Mutating a minibinder against a Flavobacterium PRC-barrel protein

The target is a PRC-barrel domain-containing protein from Flavobacterium.

Target sequence: MKLDKTKIIYEKWEQLSNKKVKLLLKDGSEKIGNIESFTHGTNSFIEYWILNKTNKPFNLLIEDGEWIKSSDLLEIYFYEDHSIIIL

Starting binder sequence: SPEIDREAKRFVRRAIARLGEVPTKAIESLIRFFRRLVIEALREGEDEPDDSLLDHARPLLARIRRLQ

Predicted starting complex, target first:
């Protein structure tokens, strides 16, 4: 039985929109930005994170954002409270 | 792909039914988002994406609705 860490993340924050994060990916790259939205998946509460990597206001009616799959992540750092969640 | 476009537009029509009146700019955005979802579903081995994509898109649809 596999624990769904993404549901735990959502429950901790109750709302993820506009939370600033640093994502460490399995390929060693890092992505920093604000969470604008997400999608569900069949086996995970958060399948894709939709990240705003600009330092500017973001509007999903005009912009797509960067889509990052949870299975590609090693960890998420939340700037608000300095918490680190390992996926 | 014309097939992916047709599927994406099908999901957009159903998503509009859930959102109500939607500005023209949101329609283009929804098509782009559902194209992405359809592509990812096909890559994961689904023969034809089903209405579960509407459920998967619920947080995105809620966010778009709030931006209106």
């Amino acid at each position: 039985m596999k624990l769904d860490k993404t549901k735990i993340i959502y429950e901790k924050w109750e709302q993820l929109s506009n939370k600033k994060v640093k994502l460490l990916l399995k390929d060693g790259s890092e992505k920093i930005g604000n969470i604008e939205s997400f999608t569900h998946g069949t086996n995970s509460f958060i399948e894709y994170w939709i990240l705003n990597k600009t330092n500017k206001p973001f509007n999903l009616l005009i912009e797509d954002g960067e889509w990052i799959k949870s299975s590609d992540l090693l960890e998420i750092y939340f700037y608000e409270d300095h918490s680190i969640i390992i996926l | 792909s014309p097939e992916i476009d047709r599927e994406a537009k099908r999901f957009v029509r159903r998503a509009i039914a859930r959102l109500g009146e939607v500005p023209t700019k949101a329609i283009e955005s929804l098509i782009r988002f559902f194209r992405r979802l359809v592509i990812e579903a096909l890559r994961e081995g689904e023969d034809e994406p089903d209405d579960s994509l509407l459920d998967h898109a619920r947080p995105l649809l809620a966010r778009i609705r709030r931006l209106q």

Every structure and binding outcome here comes from a computed prediction, with nothing measured.

1. Q: The starting binder is the first template, meaning the best design so far. Its Pro49 sits in a loop with no steady target contact. What does Pro49Ser do?

A: Predicted binding is reduced, so the template stays. The mutant cannot be placed reliably on the target. Serine may loosen a loop that proline stiffens, but no contact explains the result.

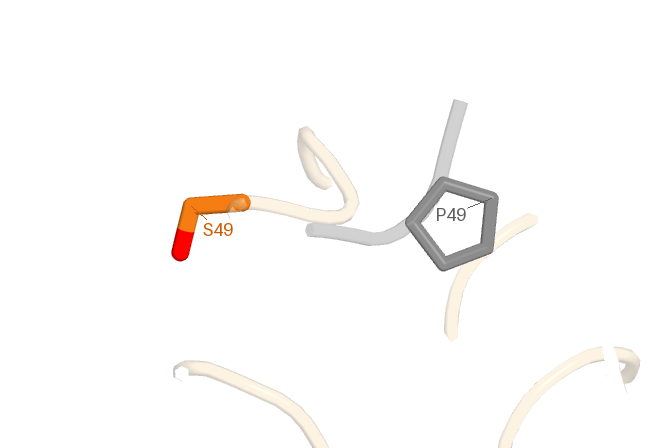
Pro49Ser overlaid on the template's pose, with the old side chain gray and the new one orange; target residues, blue in close-ups, are too distant to appear. In every panel, a dashed line is a polar contact in that particular model; the description keeps to bonds found in a majority of the models.

2. Q: Binder Leu60, in helix 3, rests against target Ile50 and Trp67. How does Leu60His fare?

A: Predicted affinity is much higher, and this mutant becomes the template. His60 hydrogen-bonds to target Ser37, while the backbone of binder Pro59 stops doing so. Binder Lys25 now touches target Leu61, binder Phe33 reaches target Thr39, and binder His56 gains a hydrogen bond to target Thr42. Histidine probably suits this spot because it offers the serine hydroxyl a polar partner, which leucine cannot.

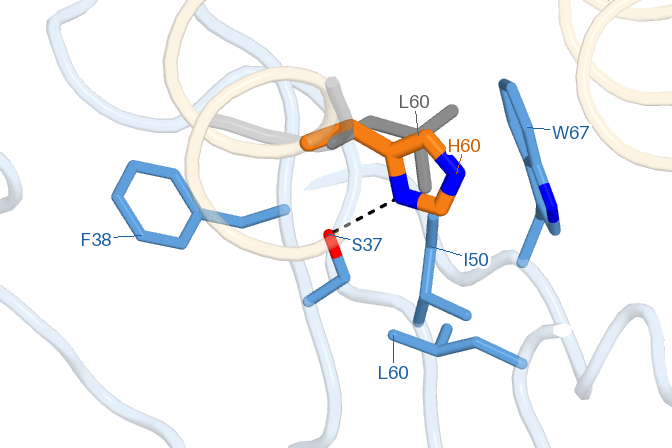
Binder Leu60His with target Ser37, Phe38, Ile50, Leu60 and Trp67.

3. Q: In helix 2, binder Phe33 nestles against target Thr39, Ile50 and Trp67. What follows from Phe33Arg?

A: The mutation is expected to reduce affinity greatly and is discarded. No dependable bound arrangement emerges. The likely cause is that a charged group replaces an aromatic ring on a mostly nonpolar patch, where burying charge is costly.

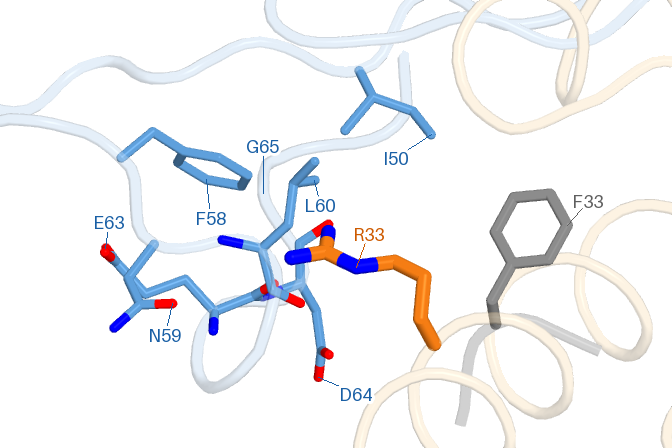
Phe33Arg overlaid on the template's pose, near target residues including Ile50, Phe58, Leu60 and Asp64.

4. Q: Binder Asp55, in helix 3, only grazes target His40. What is the effect of Asp55Glu?

A: Predicted binding is essentially unchanged, and the template keeps Asp55. Glutamate brushes His40 just as lightly. Elsewhere, binder Ile64 meets target Leu61 and binder Arg66 forms a salt bridge with target Glu14, while binder Lys25 leaves Leu61. Keeping the same charge at the edge of the interface seems to disturb little.

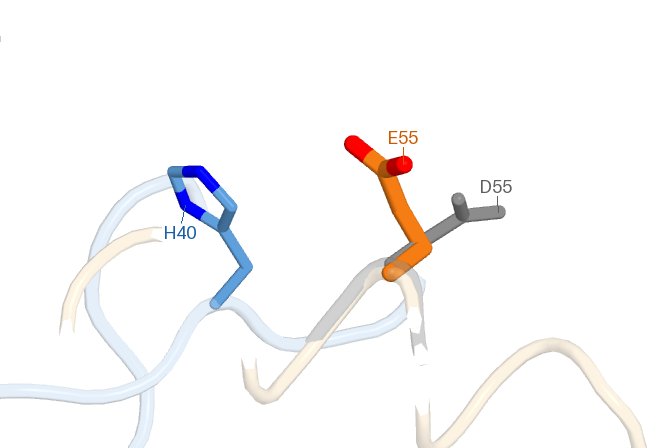
Asp55Glu beside target His40.

5. Q: Binder His56, in helix 3, lies against target His40 and Gly41. Its backbone hydrogen-bonds to that of His40, and it also bonds to the backbone and side chain of target Thr42. What happens with His56Ala?

A: Predicted affinity is far lower, so His56 stays. The model finds no convincing complex. Alanine can still make backbone hydrogen bonds, which suggests that the histidine ring itself helps hold this target loop.

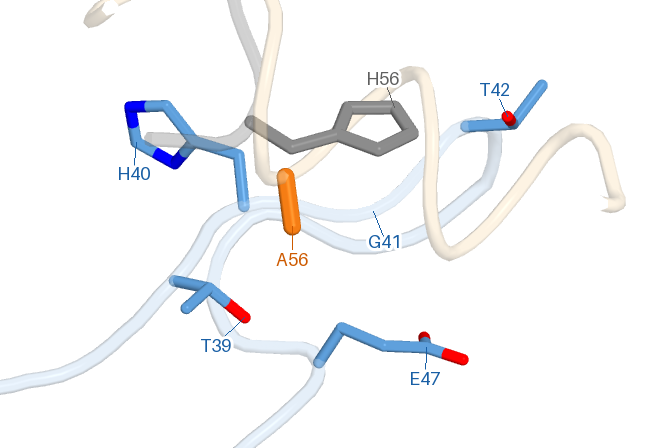
His56Ala overlaid on the template's pose, with target Thr39, His40, Gly41, Thr42 and Glu47.

6. Q: His56Gln puts an amide in place of the same binder ring, which lies along target His40, Gly41 and Thr42. How does this mutant compare with the template?

A: Predicted binding is sharply reduced, and the mutant is dropped. Its position on the target is uncertain. Glutamine can donate and accept hydrogen bonds, but its flexible chain probably cannot reproduce the ring's fit.

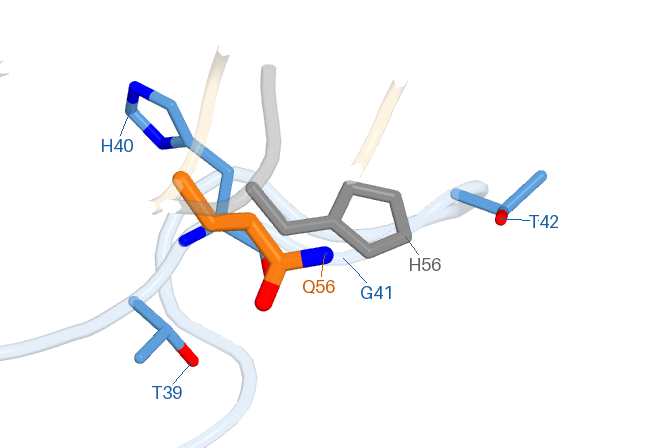
His56Gln overlaid on the template's pose, with target Thr39, His40, Gly41 and Thr42.

7. Q: Binder Leu37, in helix 2, leans on target Trp67, while binder Asp55 skims target His40. What do Leu37Ile and Asp55Asn do together?

A: The pair is expected to reduce affinity greatly, and neither is kept. Both new residues retain the old contacts. Binder His60 gains contact with target Leu60, and binder Lys25 loses target Leu61. These small shifts do not explain so large a drop, which could stem from the altered branching, the lost charge or both.

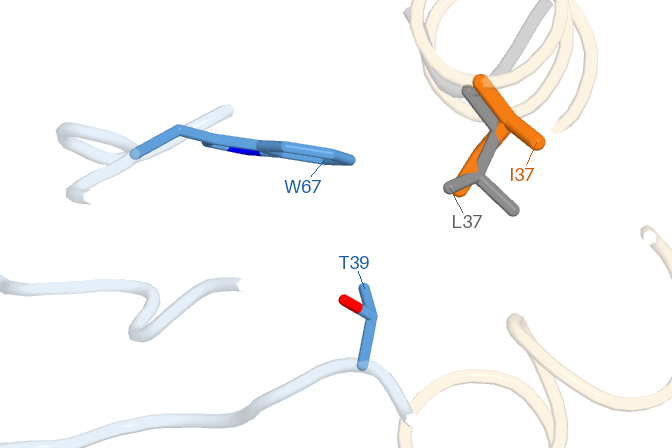
Leu37Ile with target Thr39 and Trp67.

8. Q: Binder Pro2, in helix 1, has no lasting target contact, and binder Arg36, in helix 2, lies against target Trp67. What comes of Pro2Ala with Arg36Gln?

A: Predicted affinity is much lower, and the template stands. No trustworthy pose is found. Arginine's long chain and flat, positive tip suit an aromatic face, so losing them is a plausible cause, although Pro2Ala may contribute.

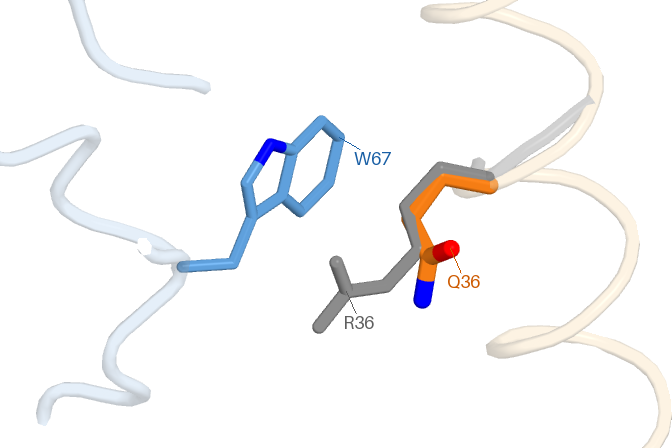
Arg36Gln overlaid on the template's pose, beside target Trp67.

9. Q: Binder Arg36 contacts target Trp67, and binder Arg58, in helix 3, just reaches target His40. How does the combination of Arg36Leu and Arg58Val fare?

A: Predicted binding is greatly reduced, so both arginines remain. The mutant has no well-defined place on the target. A nonpolar side chain alone may not satisfy Trp67 here, but the binder also loses positive charge at both sites, and the effects cannot be separated.

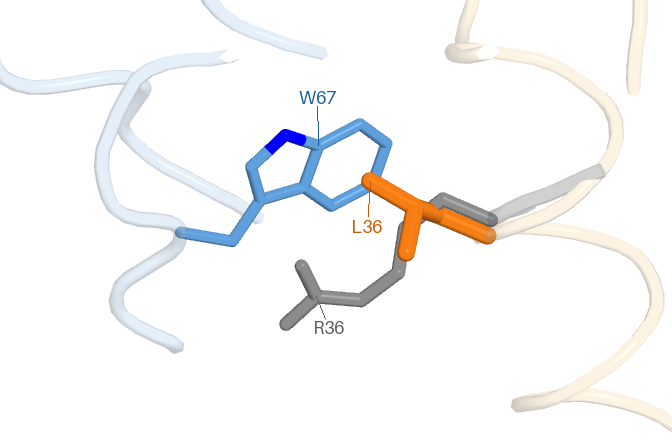
Arg36Leu overlaid on the template's pose, beside target Trp67.

10. Q: Binder His56 packs and hydrogen-bonds along the target loop from His40 to Thr42. What does His56Asp do?

A: It is expected to reduce affinity steeply and is set aside. The complex cannot be modelled with confidence. Aspartate is short and negatively charged, and probably matches neither the packing nor the hydrogen-bond geometry of histidine.

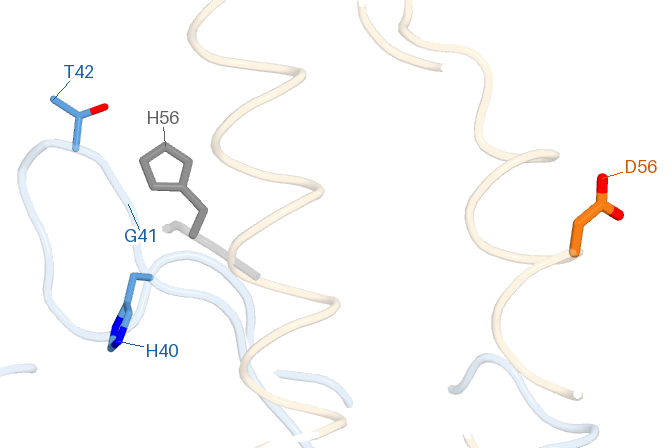
His56Asp overlaid on the template's pose, with target His40, Gly41 and Thr42.

11. Q: In helix 2, binder Ala26 lightly touches target Leu61, and binder Arg36 rests on target Trp67. What results from Ala26Val plus Arg36Asp?

A: Predicted affinity is far lower, and neither mutation carries forward. No reliable binding mode appears. Every mutant lacking Arg36 fares badly, which points to its contact with Trp67. Each also carries another mutation, however, and here the bulkier valine could crowd Leu61.

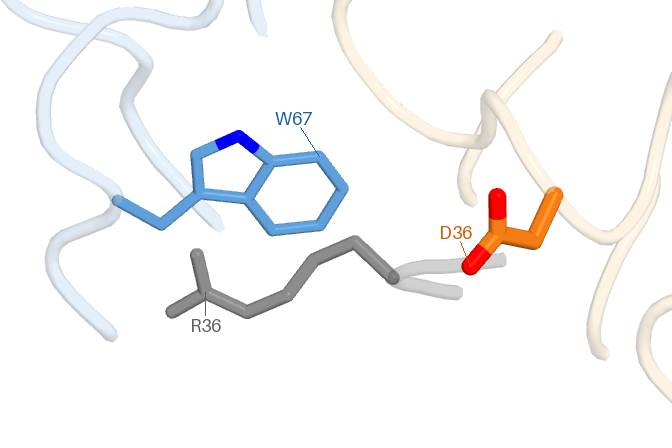
Arg36Asp overlaid on the template's pose, beside target Trp67.

12. Q: Binder Pro59, in helix 3, sits against target Phe38 and His40. What is the effect of Pro59Asp?

A: Predicted binding is strongly reduced, so proline stays. The model cannot settle on a bound position. Proline's compact ring often fits well against aromatic side chains, and a carboxylate is probably a poor substitute. The local helix shape may change too.

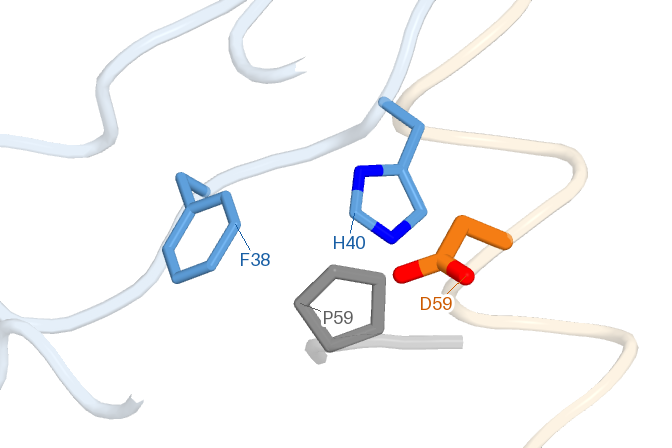
Pro59Asp overlaid on the template's pose, with target Phe38 and His40.

13. Q: Binder Ser29, in helix 2, hydrogen-bonds to the backbone of target Leu60 and touches target Leu61. How does Ser29Met compare?

A: Predicted affinity is lower, and the template is retained. Methionine still touches Leu61 but lacks the hydrogen bond. Binder Lys25 gains contact with target Ile62, while binder His56 loses its bond to the side chain of target Thr42. The likeliest reading is that extra nonpolar bulk does not repay the loss of serine's hydroxyl.

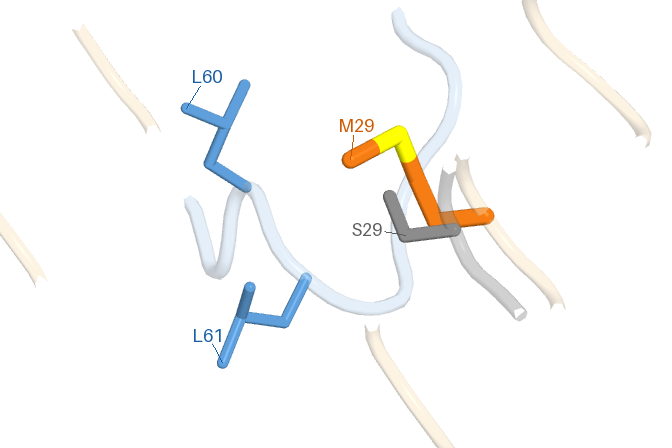
Ser29Met with target Leu60 and Leu61.

14. Q: Binder Glu48 and Pro49 are loop neighbors, neither in steady contact with the target. What happens with Glu48Pro and Pro49Ser together?

A: Predicted binding is improved, and this mutant becomes the template. Neither new residue engages the target. Binder His60 gains contact with target Leu60, and binder His56 loses its bond to the side chain of target Thr42, but these shifts do not clearly explain the gain. Moving the proline one place earlier may favor a loop shape that positions the helices better. Pro49Ser alone lowers predicted affinity in the starting binder and Glu48Pro is untested alone, so the credit goes to the pair.

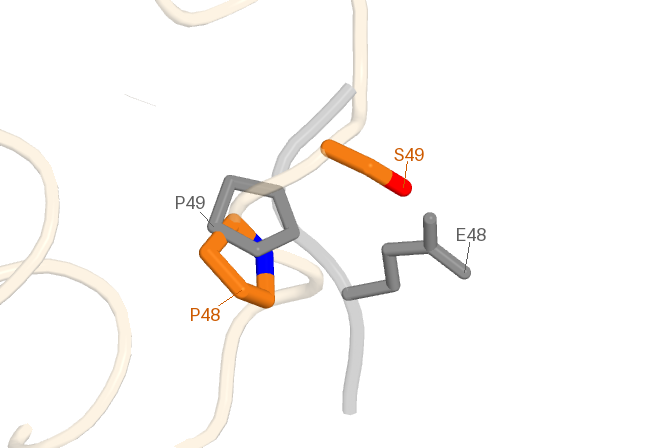
Glu48Pro and Pro49Ser, with the old binder overlaid on the new pose and no target residue near enough to draw.

15. Q: Binder Leu37 touches target Trp67, and binder Ile64, in helix 3, packs against target Leu60 and Leu61. What do Leu37Lys and Ile64Val do?

A: Together they are expected to reduce affinity greatly, and both are rejected. Lys37 keeps the Trp67 contact and adds a salt bridge to target Glu47, but Val64 leaves Leu60 and only grazes Leu61. The salt bridge apparently cannot offset thinner packing at position 64, the loss of leucine at 37, or both.

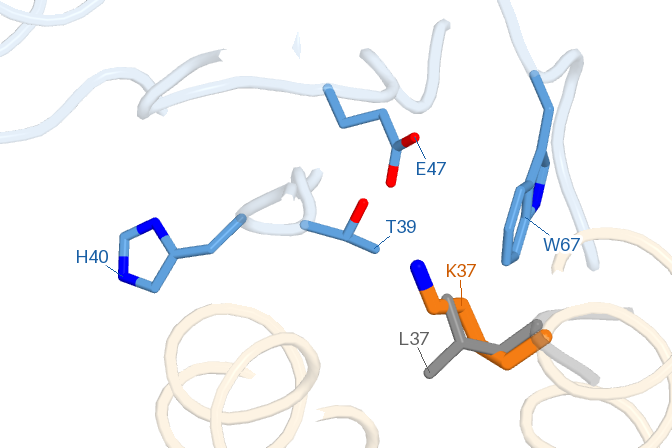
Leu37Lys with target Thr39, His40, Glu47 and Trp67.

16. Q: Binder Glu46, in a loop, brushes target Thr42, while binder Pro59 meets target Phe38 and His40. What follows from Glu46Leu with Pro59Leu?

A: Predicted affinity is much lower, leaving the template in place. The mutant lacks a credible bound pose. Leucine is nonpolar like proline but larger and more flexible, so it may fit poorly at position 59. Glu46Leu could share the blame.

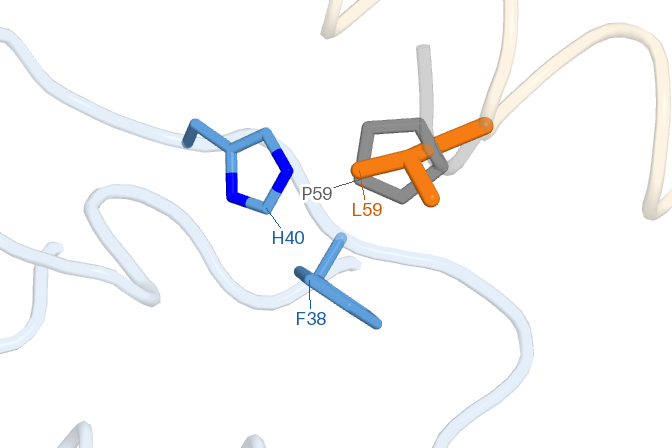
Pro59Leu overlaid on the template's pose, with target Phe38 and His40.

17. Q: Pro59Thr puts a small, branched side chain where the binder's proline meets target Phe38 and His40. How does it fare?

A: Predicted binding is heavily reduced, and Pro59 is kept. The mutant's placement is unreliable. With aspartate and threonine each unfavorable alone, and leucine unfavorable in a pair, the site seems to depend on proline's ring shape or its restraint of the backbone.

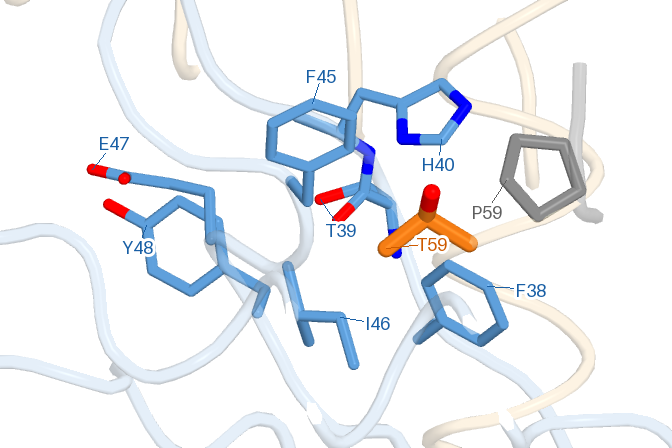
Pro59Thr overlaid on the template's pose, near target residues including Phe38, Thr39, His40 and Phe45.

18. Q: Binder His56 now packs against target His40, Gly41 and Thr42, and hydrogen-bonds to the backbones of His40 and Thr42. What does His56Tyr do?

A: Predicted affinity is far lower, so the template holds. No clear complex emerges. Tyrosine supplies an aromatic ring, but a larger one with different hydrogen-bonding geometry. Together with the alanine, glutamine and aspartate mutants, this suggests that the target loop needs histidine's particular size and polarity.

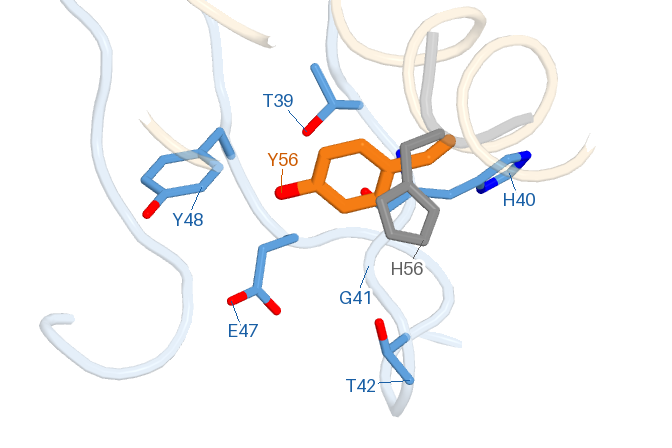
His56Tyr overlaid on the template's pose, with target Thr39, His40, Gly41, Thr42, Glu47 and Tyr48.

The best design overall is mutant 14, which carries Glu48Pro, Pro49Ser and Leu60His. Its interface is modelled with confidence, and its predicted affinity is far higher than the starting binder's.

Final binder sequence: SPEIDREAKRFVRRAIARLGEVPTKAIESLIRFFRRLVIEALREGEDPSDDSLLDHARPHLARIRRLQ

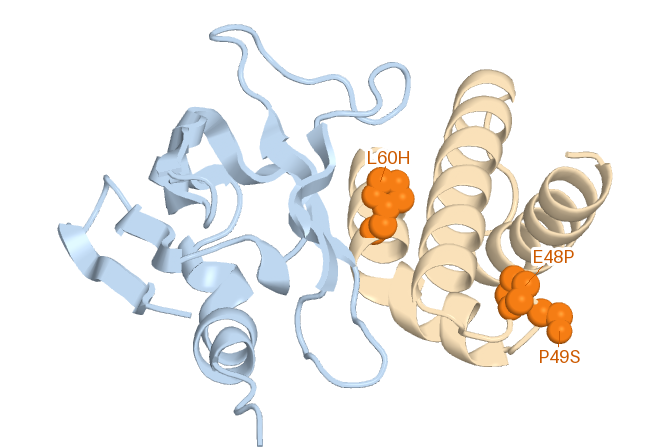
The whole final complex, with the target pale blue, the binder pale orange and the side chains that differ from the start as orange spheres.

On binder helix 3, the predictions favor His56 along the target loop from His40 to Thr42, Pro59 against target Phe38 and His40, and His60 as a hydrogen-bond partner for target Ser37. On helix 2, they favor aromatic Phe33 on target Thr39, Ile50 and Trp67, and the small hydroxyl of Ser29 at the backbone of target Leu60. Paired mutations give weaker support to binder Arg36 and Leu37 on target Trp67, and to binder Ile64 on target Leu60 and Leu61. Away from the interface, the binder loop does better with Pro48 and Ser49 together.

Other modelled contacts are untested. Binder Arg32, Glu44 and Arg63 form salt bridges with target Asp64, Lys69 and Glu36, respectively. Binder Glu40 hydrogen-bonds to target Tyr48, and binder Leu67 covers target Leu60 and Leu61.

The predictions argue against replacing binder His56 or Pro59, putting charge at position 33, or trading Ser29's hydrogen bond for bulk. More tentatively, they disfavor disturbing the packing at positions 36, 37 and 64, even when a new salt bridge results.